# Editing a helical minibinder against glycine cleavage system H protein

Target, glycine cleavage system H protein from a Bacillota bacterium: MYPEELNYHKEHTWVKKEGNEALIGITKYAVEQLGEILFVEMPDEDDDIEKGEEFGVVESSKVASDLIAPISGELLEINEDVEDDPDLLSEAPYDSWIIKVKIEDEEEFESLLESKDYKAQLD

Starting binder, 68 residues: MRRRLERRKRRLRRDYRRLRALVRRFQRRYLGEDDGSPEARAILKSAFSALRSLKKAYRAIRRILRRQ

Predicted complex (target, then binder):
């Protein structure tokens, strides 16, 4: 299940555009690969978000996986509910945004994968 | 009060970084040895709970300092 209103990065993050801002989270595929999620390391208040670079880490009982930024932007907010209760990512990955950014480069957003293209590359 | 809060904020960040590094070393060891044991998982959960508490304290102090 990969909502059609979202855009996707090959490293399994999704983007929901809201004007000049965007919410970023991880896909159901990422959640399934991780297993039980124990911790989410959020970016620091000073961090700029750069496309293709890590902005945080998801820790499970099996593996640590870098969170790769799908677009560049100014960090506006972290989702403290997700930080406090990482199980939200497993329960409702598309409702559980991790960070909110102000979009820096609209062309980066336009280069993201649509749902069908993201799904096709998984298999 | 401001100087004391600044000192506490720096101490919390240092303690967070130290604990984070220890958790990473523990995880690397268990990733190399098929280790989903209940005991290892309990240790990780406890350590991550401590990390969350440290981060919350850090942010609370930062919020107070930024209002000034």
């Amino acid at each position: 299940m990969y909502p059609e209103e979202l855009n996707y990065h090959k490293e399994h993050t999704w983007v929901k555009k809201e004007g000049n801002e965007a919410l970023i989270g991880i896909t159901k595929y990422a959640v399934e690969q991780l297993g039980e999620i124990l911790f989410v390391e959020m970016p620091d208040e000073d961090d700029d978000i750069e496309k293709g670079e890590e902005f945080g880490v998801v820790e499970s009982s099996k593996v640590a996986s870098d969170l790769i930024a799908p677009i560049s932007g100014e960090l506006l907010e972290i989702n403290e509910d997700v930080e406090d209760d990482p199980d939200l990512l497993s329960e409702a990955p598309y409702d559980s945004w991790i960070i909110k950014v102000k979009i820096e480069d609209e062309e980066e957003f336009e280069s993201l994968l649509e749902s069908k293209d993201y799904k096709a590359q998984l298999d | 009060m401001r100087r004391r809060l600044e000192r506490r904020k720096r101490r919390l960040r240092r303690d967070y970084r130290r604990l984070r590094a220890l958790v990473r070393r523990f995880q690397r060891r268990y990733l190399g040895e098929d280790d989903g044991s209940p005991e290892a998982r309990a240790i990780l959960k406890s350590a991550f709970s401590a990390l969350r508490s440290l981060k919350k304290a850090y942010r609370a102090i930062r919020r107070i300092l930024r209002r000034q």

The target site combined a hydrophobic patch (Leu38, Phe39) with acidic residues including Glu41, Asp44, Glu45, Glu59, Glu83 and Asp84. The binder faced it with two helices joined by a loop. All structures and binding changes were computed, and none was measured.

Each mutant was compared with the parent, the best design up to that point. Edits always refer to the binder.

## Mutant 1

Lys45His, Arg52Val and Arg59Tyr reduced predicted target engagement. In the parent, these second-helix positions formed salt bridges to target Glu36 and Glu83 and a hydrogen bond to the target's Leu38 backbone. The mutant could not be placed reliably, so its contacts were unknown.

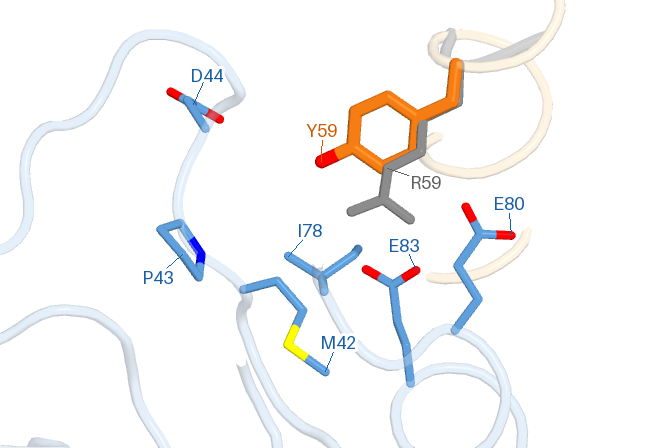
Arg59Tyr overlaid on the parent's pose near target Glu80 and Glu83, with the old side chain gray, the new one orange and target residues blue. In every panel, a dashed line is a polar contact in that particular model; the text follows the consensus of the predictions, so the two can differ.

## Mutant 2

With Lys56Thr, Arg59Tyr and Arg66Glu, the binder was predicted to grip worse. The original side chains had paired with target Asp84, Glu83 and Glu45. No dependable pose emerged, but glutamate facing glutamate would be expected to repel.

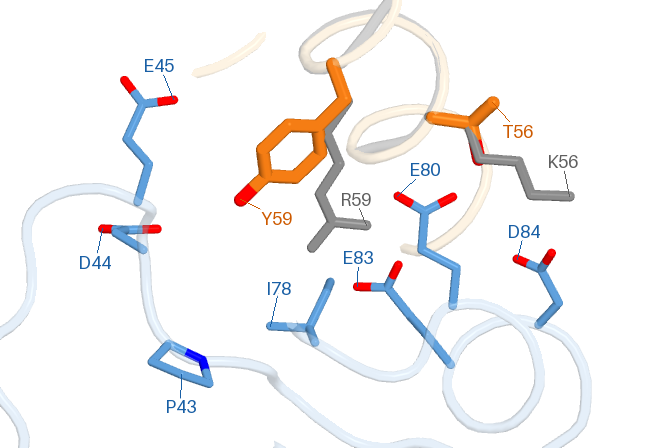
Arg59Tyr and Lys56Thr overlaid on the parent's pose near target Glu83 and Asp84.

## Mutant 3

Arg13Pro, Gln27Glu and Lys56Met seemed to hurt modelled binding, and the pose was uncertain. The edits removed partners for target Asp44 and Asp84 and replaced a hydrogen-bond donor to target Glu59 with an acid. Proline may also have disturbed the first helix.

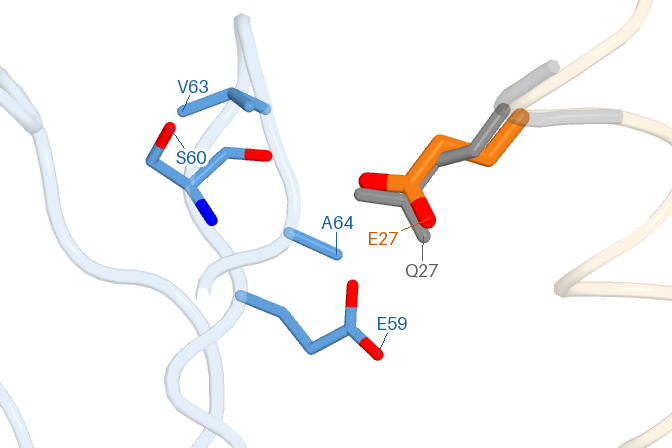
Gln27Glu overlaid on the parent's pose near target Glu59 and Ser60.

## Mutant 4

The binder bearing Arg20Lys and Phe48Ile was predicted to underperform the parent. Binder Arg20 had bridged target Glu41 and Glu59, while binder Phe48 covered target Leu38 and Phe39. The smaller replacements may have fitted less well, though no trustworthy pose showed this.

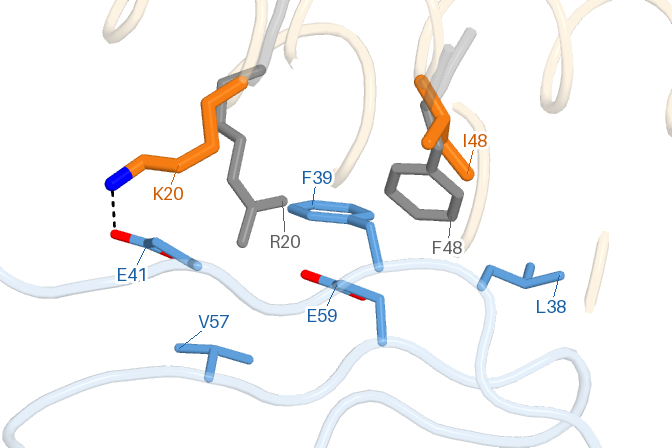
Arg20Lys and Phe48Ile with target Leu38, Phe39, Glu41 and Glu59.

## Mutant 5

Lys56Met and Arg66Met lowered predicted engagement, leaving the binder's position unresolved. Methionine kept a long side chain but lacked the charge that had paired with target Asp84 and Glu45.

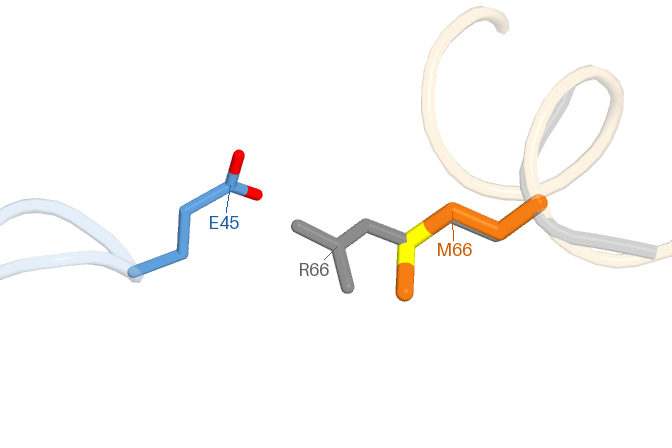
Arg66Met overlaid on the parent's pose near target Glu45.

## Mutant 6

With Lys55Arg, the predicted grip was far better. The lysine, on the second helix, had only grazed the target. Arginine lay against target Glu83 and formed a salt bridge, probably helped by its longer reach and broad guanidinium group. Binder Arg17 also paired with target Asp44, while binder Arg66 released target Glu45. This mutant became the parent.

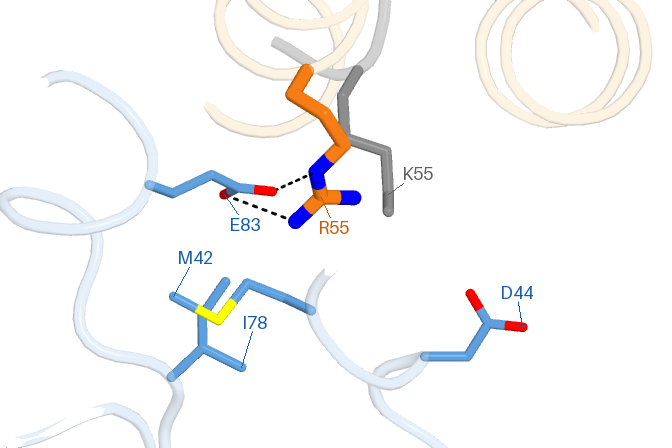
Lys55Arg with target Met42, Asp44 and Glu83.

## Mutant 7

Leu22Arg and Gln27Arg appeared to help predicted binding. Binder position 22 made no lasting contact before or after. At position 27, a hydrogen bond to target Glu59 became a salt bridge. That arginine also hydrogen-bonded to the backbone of target Ser60 and Val63 and rested along target Ser61 and Lys62.

The pose shifted, bringing binder Tyr16 against target Glu41 and switching binder Arg24 from target Glu41 to Glu59. Gln27Arg was the likelier contributor, but was not tested alone. Both edits were kept.

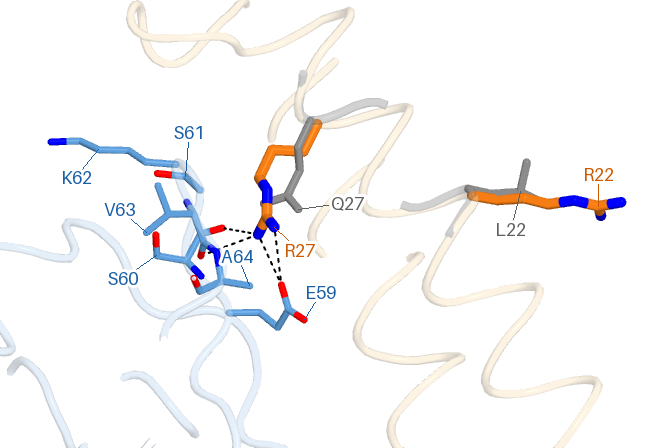
Gln27Arg and Leu22Arg near target Glu59, Ser60 and Val63, with the old binder overlaid on the new pose.

## Mutant 8

The binder bearing Arg20Val, Asp35Leu and Arg52Leu fell below the parent in the prediction. Binder Val20 could not pair with target Glu41, and the loop's Leu35 made no stable contact. Binder Leu52 still touched target Glu83 but lacked the arginine's hydrogen bonds to the backbone of target Leu38 and Glu83.

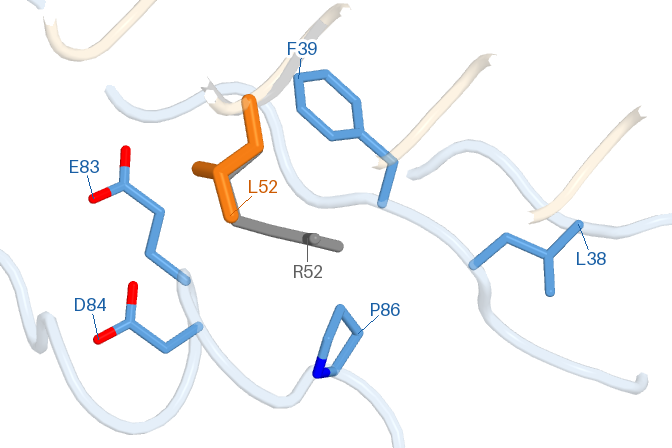
Arg52Leu with target Leu38, Phe39 and Glu83.

## Mutant 9

Leu31Val, Gly32Ala and Tyr58Arg improved predicted engagement. Binder position 31 still only brushed target Ser61, while the loop's new alanine methyl reached target Lys62. Binder Arg58 formed a salt bridge with target Asp44, which tyrosine had merely skimmed. Either new contact could have helped, and all three edits were carried forward.

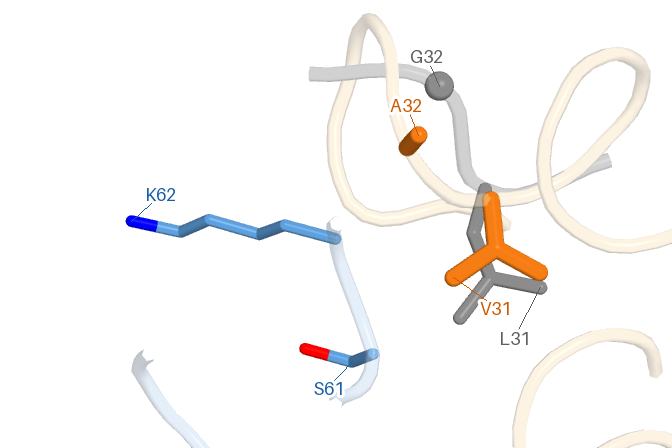
Gly32Ala and Leu31Val with target Ser61 and Lys62.

## Mutant 10

With Asp35Gly, Lys45Arg and Arg66Lys, the modelled grip was worse. Binder Gly35 hardly met the target, and binder Arg45 preserved the contacts with target Glu36 and Leu38. Binder Lys66 lost the salt bridge to target Glu45, perhaps through shorter reach. Binder Tyr16 and Arg24 also let go of target Glu41 and Glu59. The parent stood.

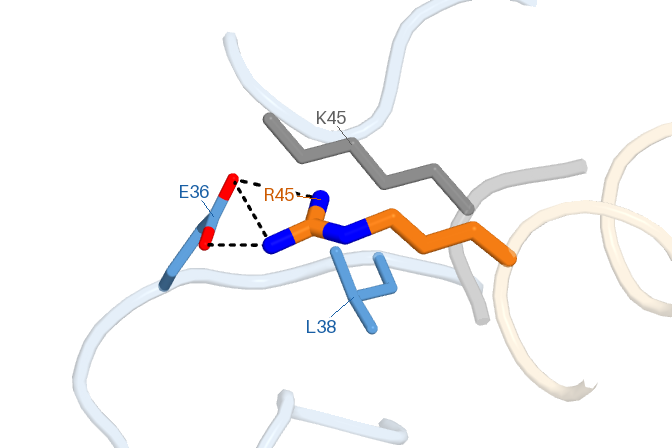
Lys45Arg with target Glu36 and Leu38.

## Mutant 11

Arg55Tyr and Lys56Met appeared to hurt predicted binding severely. In this parent, binder Arg55 paired with target Asp44 and hydrogen-bonded to the target's Met42 backbone. Tyrosine kept that hydrogen bond and added contacts with target Phe39 and Glu83, but lost the salt bridge. Binder Met56 gave up the bridge to target Asp84, and binder Arg58 released target Asp44. The added contacts apparently could not replace charge pairing.

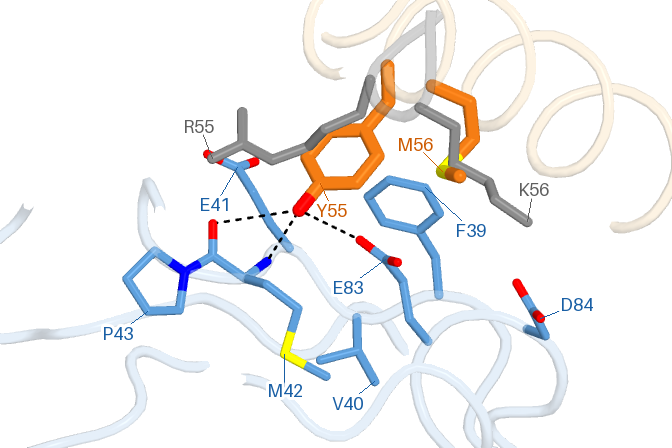
Arg55Tyr and Lys56Met with target Phe39, Met42, Glu83 and Asp84.

## Mutant 12

The binder bearing Lys45His was predicted to perform like the parent. Histidine stayed against target Leu38 and replaced the salt bridge to target Glu36 with a hydrogen bond, which apparently sufficed. The edit was not adopted.

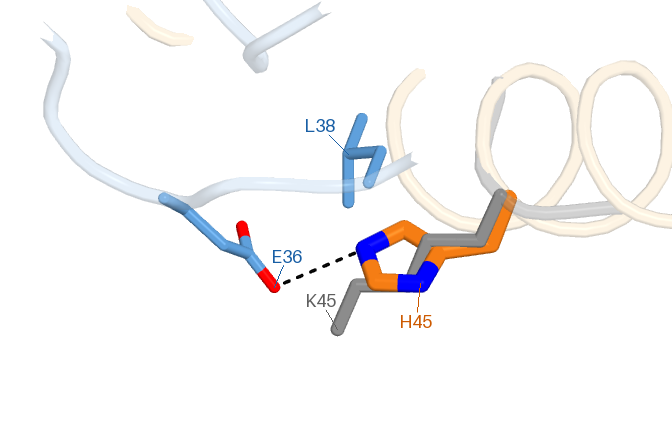
Lys45His with target Glu36 and Leu38.

## Mutant 13

Arg24Val reduced predicted engagement. The short, uncharged valine lost the first-helix arginine's salt bridge to target Glu59. Binder Arg20 picked up that glutamate, seemingly without making up the loss.

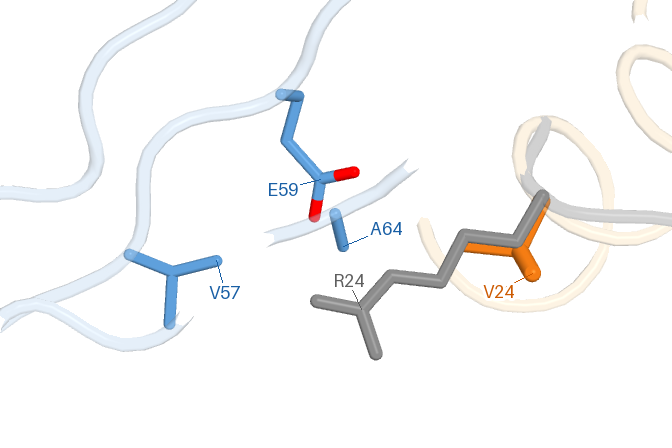
Arg24Val with target Val57, Glu59 and Ala64.

## Mutant 14

With Phe48Tyr, the binder was expected to grip worse. The ring still covered target Leu38 and Phe39, and its hydroxyl added a hydrogen bond to target Glu59. However, binder Arg24 lost its bridge to that glutamate, and binder Tyr16 left target Glu41. The hydroxyl may have displaced a more useful partner.

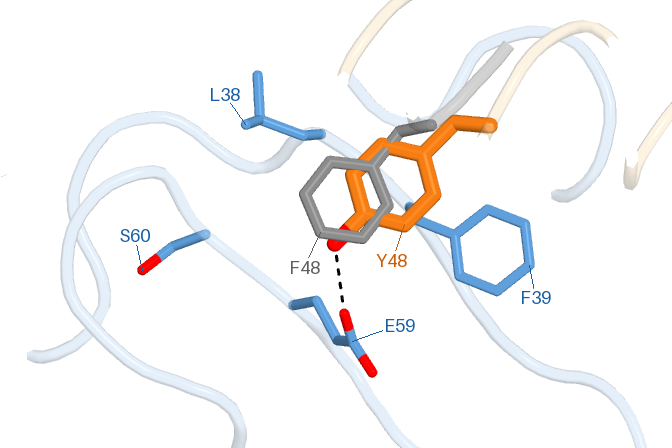
Phe48Tyr with target Leu38, Phe39 and Glu59.

## Mutant 15

Arg27Leu, Leu51Tyr and Arg52Tyr seemed to hurt modelled binding greatly, and no reliable pose was found. The edits removed the arginines that held target Glu59 and the target backbone. Tyrosines may also have crowded target Phe39, which binder Leu51 and Arg52 had touched.

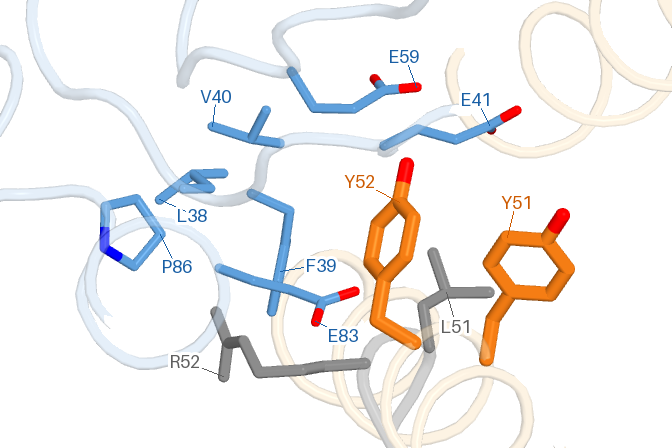
Arg52Tyr and Leu51Tyr with target Leu38, Phe39 and Glu83.

## Mutant 16

The binder bearing Arg20Tyr, Lys56Gln and Arg62Met was predicted to underperform the parent. Binder Tyr20 lay against target Phe39 and hydrogen-bonded to target Glu59, while binder Gln56 hydrogen-bonded to target Asp84. Yet the three positions lost their salt bridges to target Glu41, Asp84 and Asp44, and binder Arg55 left the target's Met42 backbone. No single cause could be isolated.

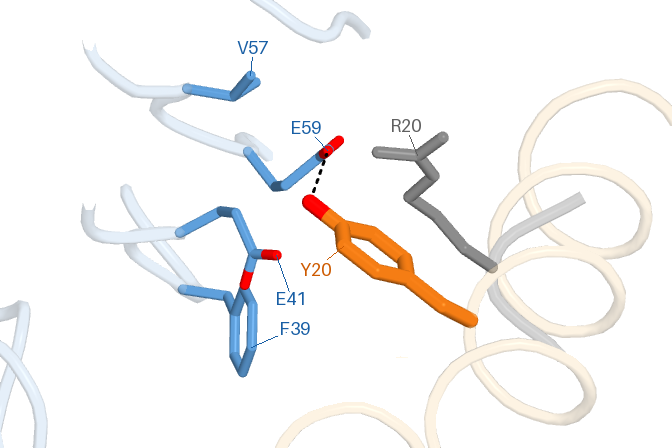
Arg20Tyr with target Phe39, Glu41 and Glu59.

## Mutant 17

Arg10Glu left predicted engagement comparable to the parent's. Neither side chain held the target, which probably explained why this first-helix position tolerated a charge reversal. The parent was retained.

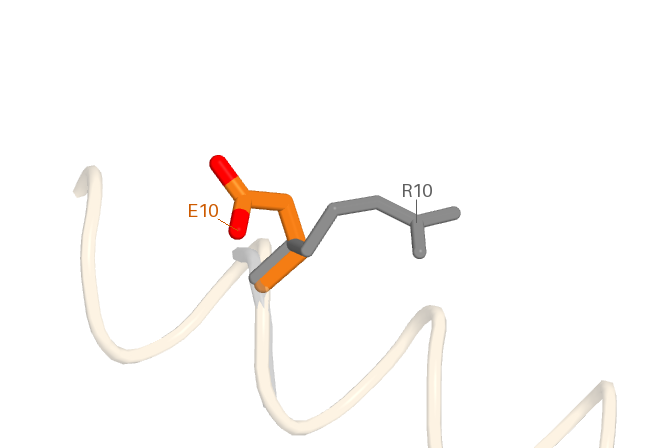
Arg10Glu, with no target residue close enough to draw.

## Mutant 18

With Arg28Asp, Glu33Pro and Arg62Met, the predicted grip was better. Binder Asp28 lightly touched target Lys62, and the loop's Pro33 stayed off the target. Binder Met62 remained against target Asp44 but lost the salt bridge. These contacts did not explain the gain, though proline may have stiffened the loop. The edits were kept.

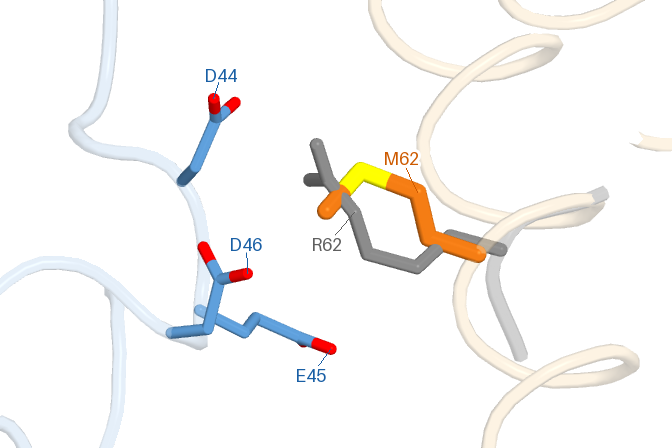
Arg62Met with target Asp44, Glu45 and Asp46.

## The best design

Mutant 18 was the best overall, with a confidently modelled interface and far better predicted binding than the start. It carried Leu22Arg, Gln27Arg, Arg28Asp, Leu31Val, Gly32Ala, Glu33Pro, Lys55Arg, Tyr58Arg and Arg62Met.

Final binder: MRRRLERRKRRLRRDYRRLRARVRRFRDRYVAPDDGSPEARAILKSAFSALRSLRKARRAIMRILRRQ

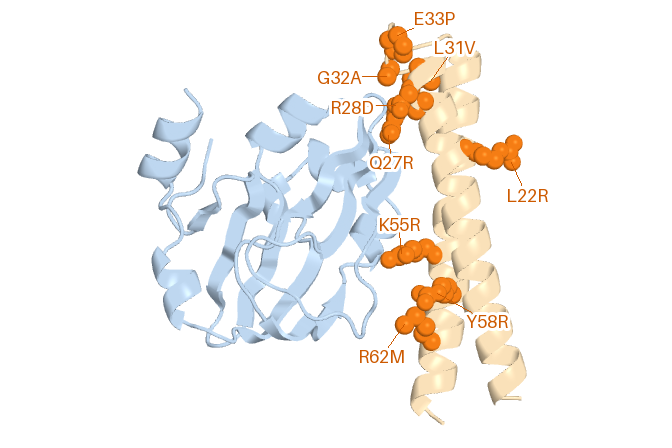
The final complex, with the target pale blue, the binder pale orange and side chains that differ from the start as orange spheres.

## What this target wants

The predictions favored a hydrophobic center ringed by positive charge. Binder Leu44, Phe48 and Leu51 covered target Leu38 and Phe39, supported by binder Tyr16. At position 48, phenylalanine was preferred to tyrosine.

Single edits supported arginine at binder position 55, which finally paired with target Asp44, and at 24, facing target Glu59. Combined edits suggested arginine at binder positions 27 and 52 for holding the target backbone, and at 20 and 58 for target Glu41 and Asp44. Every mutant that replaced binder Lys56, the partner of target Asp84, fared worse, though each carried other edits.

Charge appeared dispensable at binder positions 45 and 62, and reversible at 10. Otherwise, the predictions argued against putting acids opposite the target's acids, stripping several salt bridges at once, or adding a hydrogen bond at the cost of an existing charge pair.